# Reading a nanobody interface with PRTRC system protein C

The starting design is a 126-residue nanobody set against PRTRC system protein C from Chloroflexota, whose sequence here may represent a single domain.

Target: MTDQTPNRVFKIGSVRIVEDASLAGKTPQEVQKLLAPLYPQIENATIREHTDEASGVTEITYHAAPGRKG

Starting nanobody: QVQLQESGGGLVAAGGSLRLSCAASGNLSIAIYVGWYRQAPGKERELVASIFAGGDTDYADSVKGRFTISRDNAKNTVYLAMASLKPEDTAVYYCAALYVEPPPYDPGYYESEQYWGQGTQVTVSS

Structure prediction before any mutation:
Amino acid sequence: MTDQTPNRVFKIGSVRIVEDASLAGKTPQEVQKLLAPLYPQIENATIREHTDEASGVTEITYHAAPGRKG
Amino acid sequence: QVQLQESGGGLVAAGGSLRLSCAASGNLSIAIYVGWYRQAPGKERELVASIFAGGDTDYADSVKGRFTISRDNAKNTVYLAMASLKPEDTAVYYCAALYVEPPPYDPGYYESEQYWGQGTQVTVSS
Repeated sequence: MTDQTPNRVFKIGSVRIVEDASLAGKTPQEVQKLLAPLYPQIENATIREHTDEASGVTEITYHAAPGRKG
Repeated sequence: QVQLQESGGGLVAAGGSLRLSCAASGNLSIAIYVGWYRQAPGKERELVASIFAGGDTDYADSVKGRFTISRDNAKNTVYLAMASLKPEDTAVYYCAALYVEPPPYDPGYYESEQYWGQGTQVTVSS
């Protein structure tokens, strides 16, 4: 039997990036570094993690540091 | 909406080399990543190599040291250079790219969508 968890979702404001094979197994910090060239506002972001009880989906949200406006 | 077109596949003797190309109708410089996948008969499709927007690359363990992914943004093309080919590399190779687009019927946010090429056959004879 294999345990299949739902793919994680990486959120940057109104952008949702659904985890696929290229991002699987990477930490939120590793993903942050890979996304920063396209989303420079997250270079120094606070990372928030939330797992939805009903779906089991883990959402990784990148919040711009305080005092920055995006 | 983005179209990807692979080329460069064919028949090659074991130990040989091939270079695959993936040309895109959409701007590859704004793709989150571009990857090469392969699917052999009777097997599941597997990720072989990825190149991210900032230039970082990843490879499956089975191809590390033999395959190289690269991107030429001026030509809007991603390449997969394959060396030291083995019969187990025989598969249809697919280019895929991940973009962020507004979803249909749900305005107000943007969501990632993966686009696929039609595939190119690579056959490695023993």

The nanobody's CDR3 runs alongside target residues Ser14 to Val18, pairing backbone to backbone. CDR1 and the framework meet target Ile17 and Asp20 to Ser22, while CDR2 lies over a largely helical patch that includes Leu23, Lys26, Leu34 and Leu38.

Numbering is sequential along each chain rather than by an antibody scheme, and mutations are always in the nanobody. Every structure and outcome here is computed, and none rests on a binding measurement. Each mutant is built from, and compared with, the current lead, which is initially the starting design.

## 1. Ser112 to Gly and Gln114 to Met

Problem: In CDR3, Ser112 hydrogen-bonds to the backbone of target Arg16 and Val18 and touches Ile17, while Gln114 hydrogen-bonds to Asp20. What follows from replacing both?

Solution: The modelled interface deteriorates sharply, and the mutant is dropped. It cannot be placed reliably on the target, so its contacts are unknown. Glycine may loosen the paired strand, and methionine cannot reproduce glutamine's hydrogen bond, but their effects are not separable.

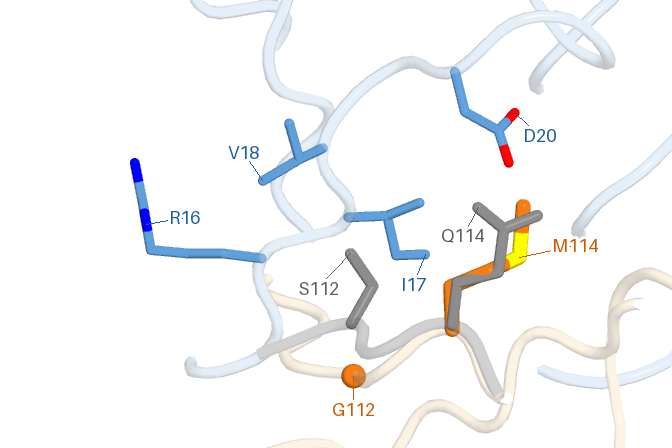
Ser112 to Gly and Gln114 to Met, overlaid on the earlier pose near target Arg16, Ile17, Val18 and Asp20, with old side chains gray, new ones orange and target residues blue. In every panel, a dashed line is a polar contact in that particular model; the discussion ignores those that don't recur across predictions.

## 2. Ser50 to Gln

Problem: Ser50 in CDR2 only grazes target Ser22. How does a longer polar side chain fare?

Solution: The modelled interface improves, and this mutant becomes the current lead. Gln50 rests against Ser22 and hydrogen-bonds to its backbone, and nanobody Ile32 gains contact with target Leu35. The added reach probably outweighs the contacts lost by nanobody Leu47 with Ala21 and Ser22, and by Phe52 with Ser22.

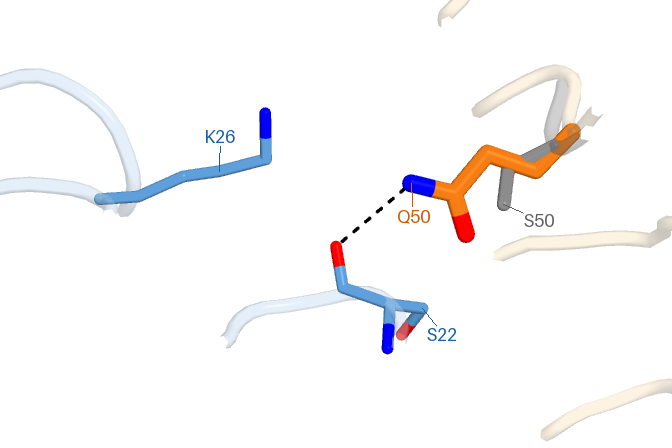
Ser50 to Gln, with target Ser22 and Lys26.

## 3. Glu113 to Gln

Problem: Glu113 in CDR3 has no lasting contact with the target. Does removing its charge matter?

Solution: It does: the modelled interface improves, and Gln113 joins Gln50 in the current lead. The new residue also stays clear of the target, so its contacts offer no explanation.

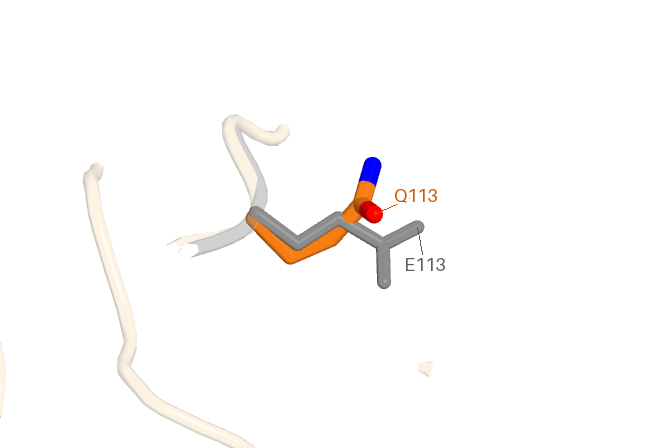
Glu113 to Gln, with no target residue near enough to draw.

## 4. Gln50 to Ser

Problem: In the current lead, Gln50 hydrogen-bonds to both the backbone and side chain of target Ser22. What happens if serine returns?

Solution: The modelled interface deteriorates, so Gln50 stays. Nanobody Leu47 and Phe52 recover their earlier contacts, but Ser50 merely brushes Ser22, and framework Tyr37 loses the hydrogen bonds it makes to that residue in the lead. In this setting, glutamine seems to support a polar network that serine does not.

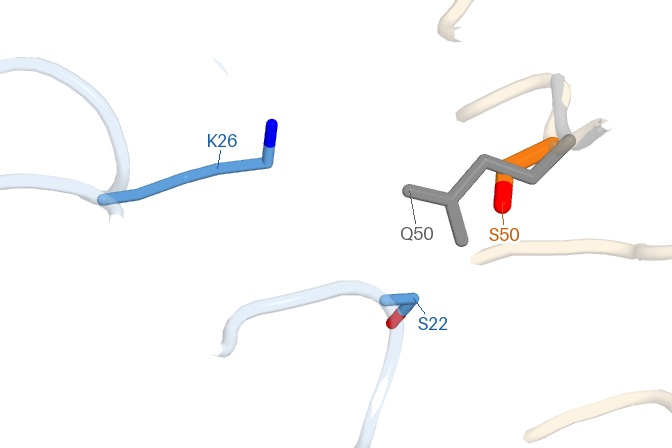
Gln50 to Ser, with target Ser22 and Lys26.

## 5. Ile32 to Leu and Gly54 to Ala

Problem: Ile32 in CDR1 touches target Ile17 and Leu35, and Gly54 in CDR2 skims Pro37. How are these two modest changes received?

Solution: Together they make the modelled interface deteriorate greatly, and neither is kept. Leu32 retains Leu35 but trades Ile17 for Leu38, while Ala54 meets Pro37. The cause could be the lost link to the target's strand, or a loop that needs glycine's flexibility.

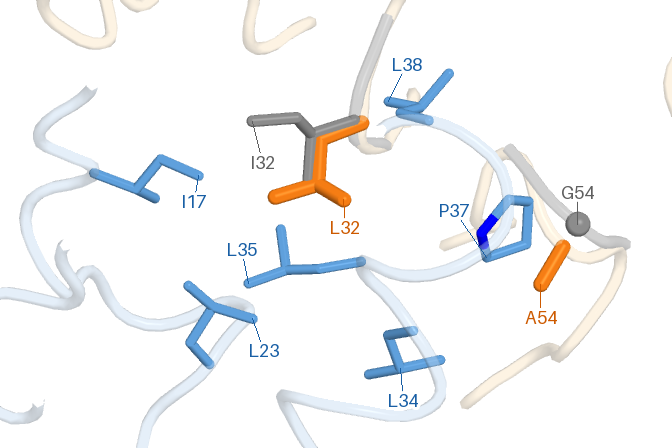
Ile32 to Leu and Gly54 to Ala, among target Ile17, Leu23, Leu34, Leu35, Pro37 and Leu38.

## 6. Tyr109 to Trp

Problem: Tyr109 in CDR3 lies against target Ser14. What does a larger ring do?

Solution: The modelled interface is essentially unchanged, and the lead keeps tyrosine. Trp109 touches Arg16 as well as Ser14, which suggests there is room for the extra bulk but little to gain from it.

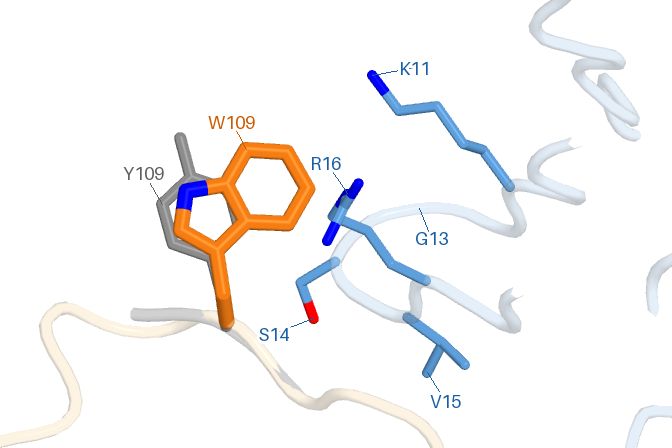
Tyr109 to Trp, near target Lys11 and Gly13 to Arg16.

## 7. Ile32 to Leu and Asp58 to Glu

Problem: Ile32 contacts target Ile17 and Leu35, while Asp58 in CDR2 forms a salt bridge with Lys26. What if both change but keep their chemical character?

Solution: A large deterioration of the modelled interface rules this mutant out. Glu58 preserves the salt bridge, but Leu32 again leaves Ile17 for Leu38. Nanobody Tyr37 loses Ala21 and the Ser22 backbone, and Phe52 loses Leu23. Leucine's different branching is a suspect, as it is shared with mutant 5, but it is never tested alone.

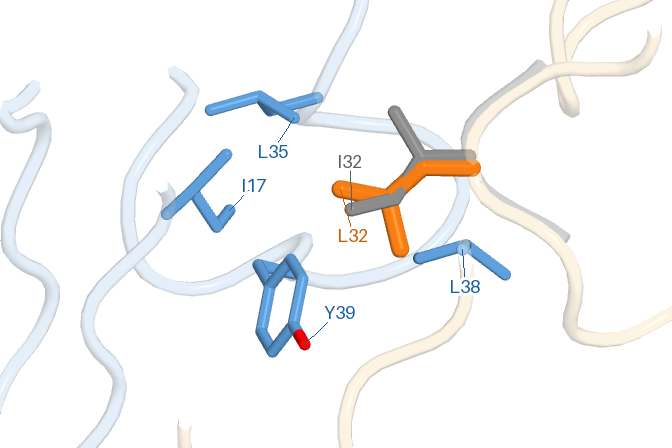
Ile32 to Leu, with target Ile17, Leu35, Leu38 and Tyr39.

## 8. Tyr110 to Lys

Problem: Tyr110 in CDR3 makes backbone hydrogen bonds with target Ser14 and Arg16 and leans on Val15. How does lysine compare?

Solution: The modelled interface holds about level, and Tyr110 remains. Lys110 makes the same contacts, probably because backbone pairing needs no ring and lysine's long carbon chain can also cover Val15.

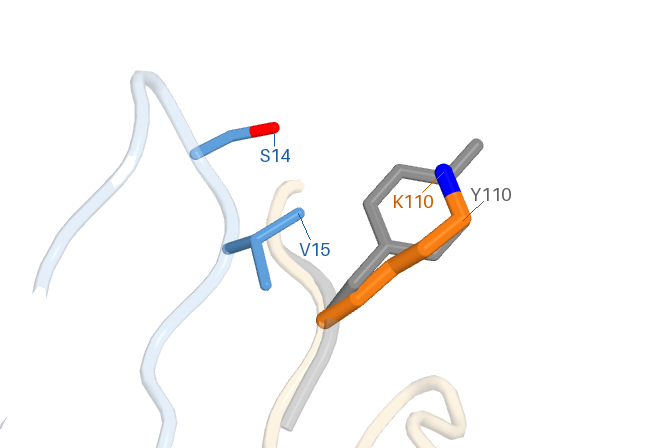
Tyr110 to Lys, with target Ser14 and Val15.

## 9. Phe52 to Pro and Ala53 to Phe

Problem: In CDR2, Phe52 sits against target Leu23, Lys26 and Leu34, and Ala53 against Leu38. What comes of moving the ring along and putting proline in its place?

Solution: The modelled interface deteriorates severely, leaving the lead as it is. No dependable binding arrangement emerges. Proline may distort the loop as well as remove the ring, and Phe53 may be too large for its site; either could be responsible.

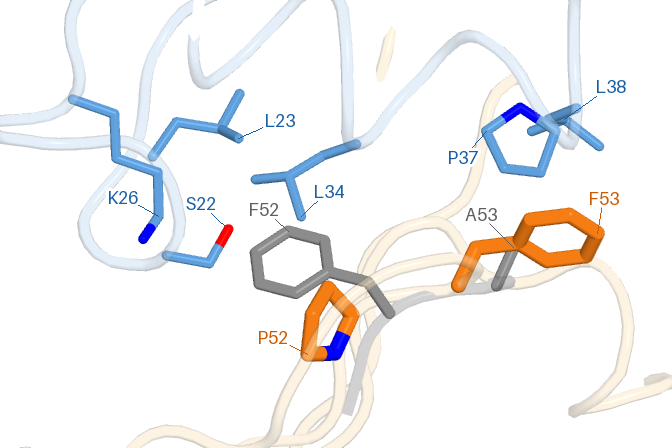
Phe52 to Pro and Ala53 to Phe, with target Ser22, Leu23, Lys26, Leu34, Pro37 and Leu38.

## 10. Leu98 to Phe

Problem: Leu98 in CDR3 makes only glancing contact with target Ile17 and Asp20. What is the effect of a bigger hydrophobic residue?

Solution: The modelled interface deteriorates markedly, and leucine is retained. Phe98 does press against both residues, but nanobody Tyr37 loses its hydrogen bonds to Ser22. The rigid ring may push the neighbouring surfaces out of alignment, so closer contact at one spot need not mean a better overall fit.

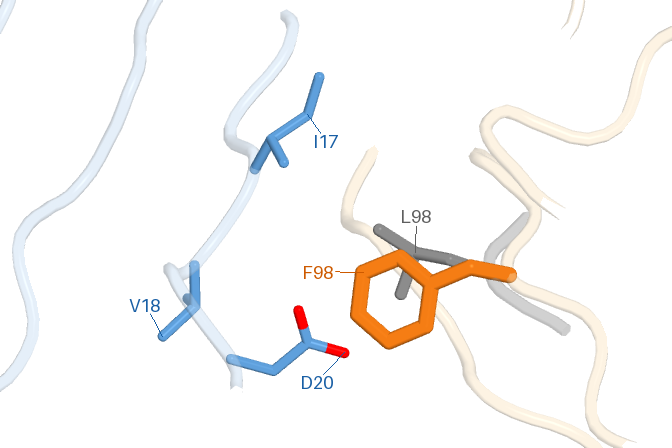
Leu98 to Phe, with target Ile17, Val18 and Asp20.

## 11. Phe52 to Glu and Gly54 to Asn

Problem: Phe52 covers target Leu23, Lys26 and Leu34, and Gly54 just reaches Pro37. How do polar residues fare here?

Solution: The pair is discarded, as the modelled interface deteriorates heavily. Glu52 forms a salt bridge with Lys26 and keeps Leu34 but loses Leu23, and Asn54 touches Leu34 and Pro37. Nanobody Tyr37 and Gln50 lose hydrogen bonds to the Ser22 side chain, and Asp56 leaves Leu34. Polar groups probably suit this greasy patch poorly, though neither mutation is isolated.

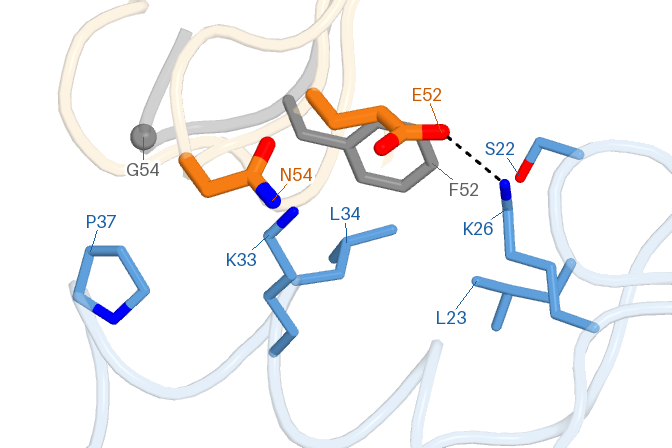
Phe52 to Glu and Gly54 to Asn, among target Ser22, Leu23, Lys26, Lys33, Leu34 and Pro37.

## 12. Tyr110 to Gln

Problem: Tyr110 pairs with the backbone of target Ser14 and Arg16 and touches Val15. What does a neutral amide do in its place?

Solution: There is no appreciable change in the modelled interface, so the lead stands. Gln110 keeps all these contacts, as lysine does, suggesting that this position works mainly through its backbone.

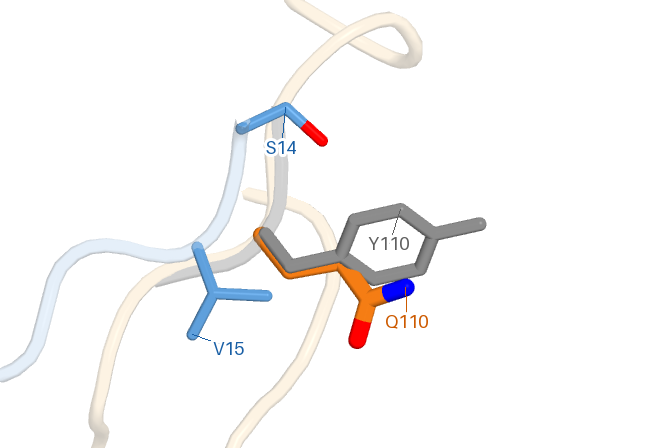
Tyr110 to Gln, with target Ser14 and Val15.

## 13. Asp58 to Trp and Gly108 to Tyr

Problem: Asp58 pairs with the charge of target Lys26, and Gly108 in CDR3 lightly brushes Ser14. What happens when both become aromatic?

Solution: The modelled interface deteriorates steeply, and both mutations are set aside. Trp58 finds no stable partner, and Tyr108 still only brushes Ser14. The lost salt bridge plausibly contributes, although replacing glycine could also strain CDR3.

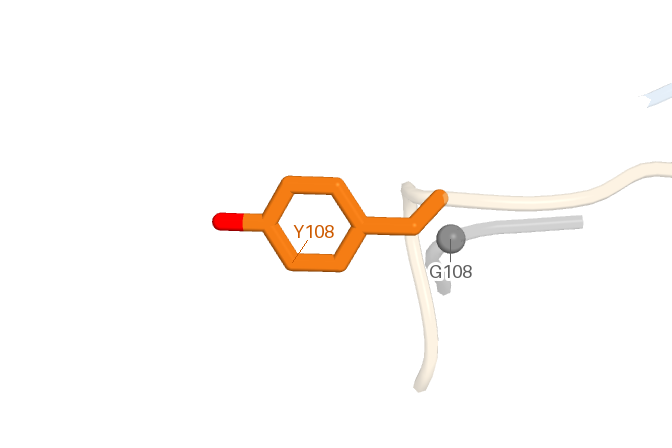
Gly108 to Tyr, with no target residue within drawing range.

## 14. Asp58 to Tyr

Problem: What if Asp58, the salt-bridge partner of target Lys26, changes on its own to tyrosine?

Solution: The modelled interface deteriorates, and aspartate stays. Tyr58 makes no persistent target contact. Nanobody Gln50 fits less closely against Ser22, while Tyr109 gains a hydrogen bond to Arg16. This single mutation supports the inference that an acidic group facing Lys26 is useful.

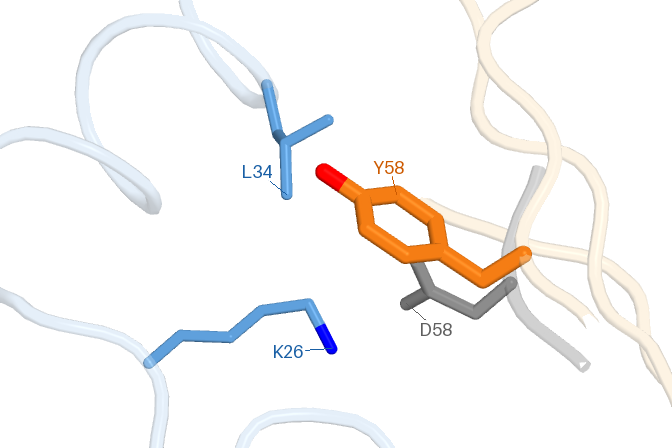
Asp58 to Tyr, with target Lys26 and Leu34.

## 15. Tyr33 to Asn and Gln50 to Ser

Problem: Tyr33 in CDR1 hydrogen-bonds to target Asp20 and lies against Asp20 and Ser22, while Gln50 hydrogen-bonds to Ser22. What if both shrink?

Solution: The modelled interface improves, making this the current lead. Asn33 keeps the Asp20 hydrogen bond and the Ser22 contact, and Ser50 now hydrogen-bonds to Ser22. Nanobody Leu47 regains Ala21 and Ser22, and Phe52 regains Ser22, though Tyr37 loses its hydrogen bonds there.

Mutant 4 differs only in having Tyr33, so asparagine makes the difference when Ser50 is present. Removing the ring may let Ser22 settle within reach of the short serine.

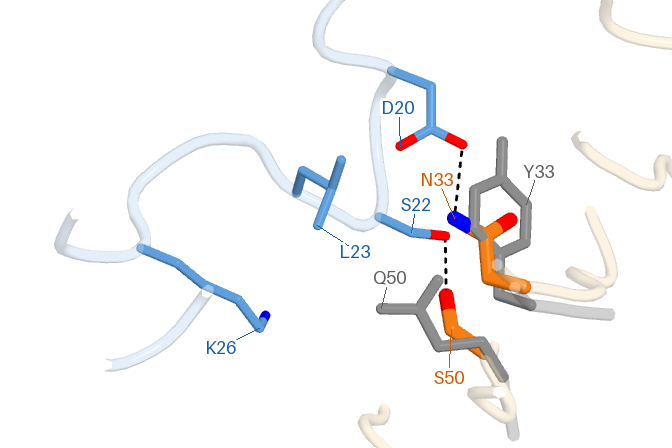
Tyr33 to Asn and Gln50 to Ser, with target Asp20, Ser22, Leu23 and Lys26.

## 16. Phe52 to Leu

Problem: Phe52 now touches target Ser22, Leu23, Lys26 and Leu34. How does a smaller hydrophobic residue compare?

Solution: The modelled interface deteriorates drastically, so Phe52 is kept. Leu52 reaches only Leu34. Nanobody Ile32 loses Leu35, Ser50 loses its hydrogen bond, and Asn33 exchanges close packing with Ser22 for a hydrogen bond. Hydrophobicity alone seems insufficient; the broad ring probably spans this patch and steadies its neighbours.

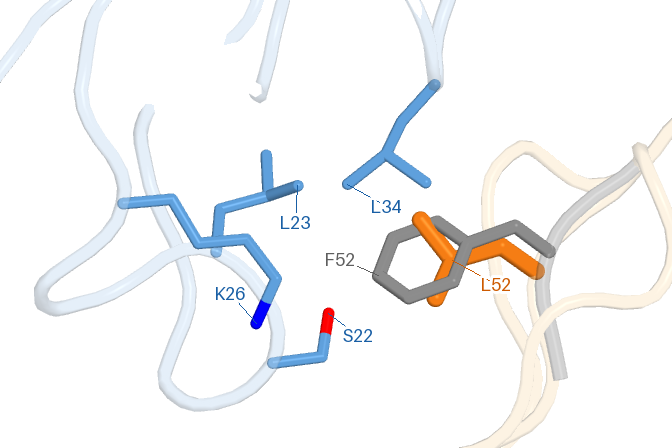
Phe52 to Leu, with target Ser22, Leu23, Lys26 and Leu34.

## What the target asks of a binder

The best design is mutant 15, which differs from the start by Tyr33 to Asn and Glu113 to Gln. Its modelled interface is greatly improved over the starting one and is predicted with confidence.

Final nanobody: QVQLQESGGGLVAAGGSLRLSCAASGNLSIAINVGWYRQAPGKERELVASIFAGGDTDYADSVKGRFTISRDNAKNTVYLAMASLKPEDTAVYYCAALYVEPPPYDPGYYESQQYWGQGTQVTVSS

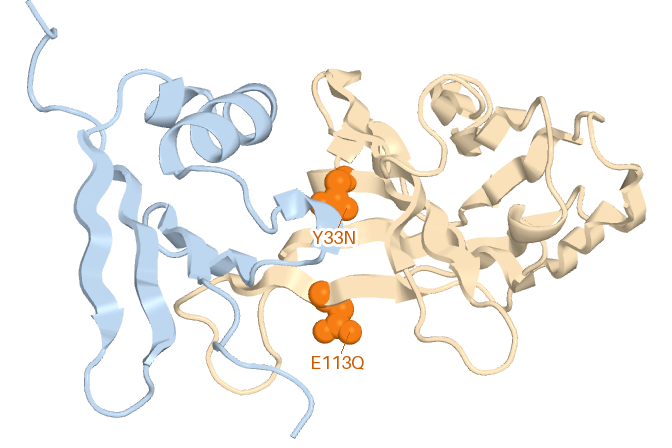
The whole final complex, with the target pale blue, the nanobody pale orange and the side chains changed from the start as orange spheres.

Along the target's strand, the predictions favor backbone pairing through nanobody positions 110 and 112, with Glu111 facing Arg16. Position 110 accepts tyrosine, lysine or glutamine, and position 109 either tyrosine or tryptophan. Neutral Gln113 is preferred to glutamate, for unclear reasons.

Around target Asp20 and Ser22, they favor the compact hydrogen-bonding pair Asn33 and Ser50, although Gln50 does better when position 33 is tyrosine. On the helical patch, they favor Phe52 across Leu23 and Leu34, an acidic Asp58 facing Lys26, and Ile32 linking Ile17 to Leu35.

The predictions argue against giving up the ring at 52, placing an aromatic residue at 58, or enlarging Leu98 to phenylalanine. Ile32, Ala53, Gly54, Gly108, Ser112 and Gln114 are also safest left alone, though the evidence for these comes only from paired mutations.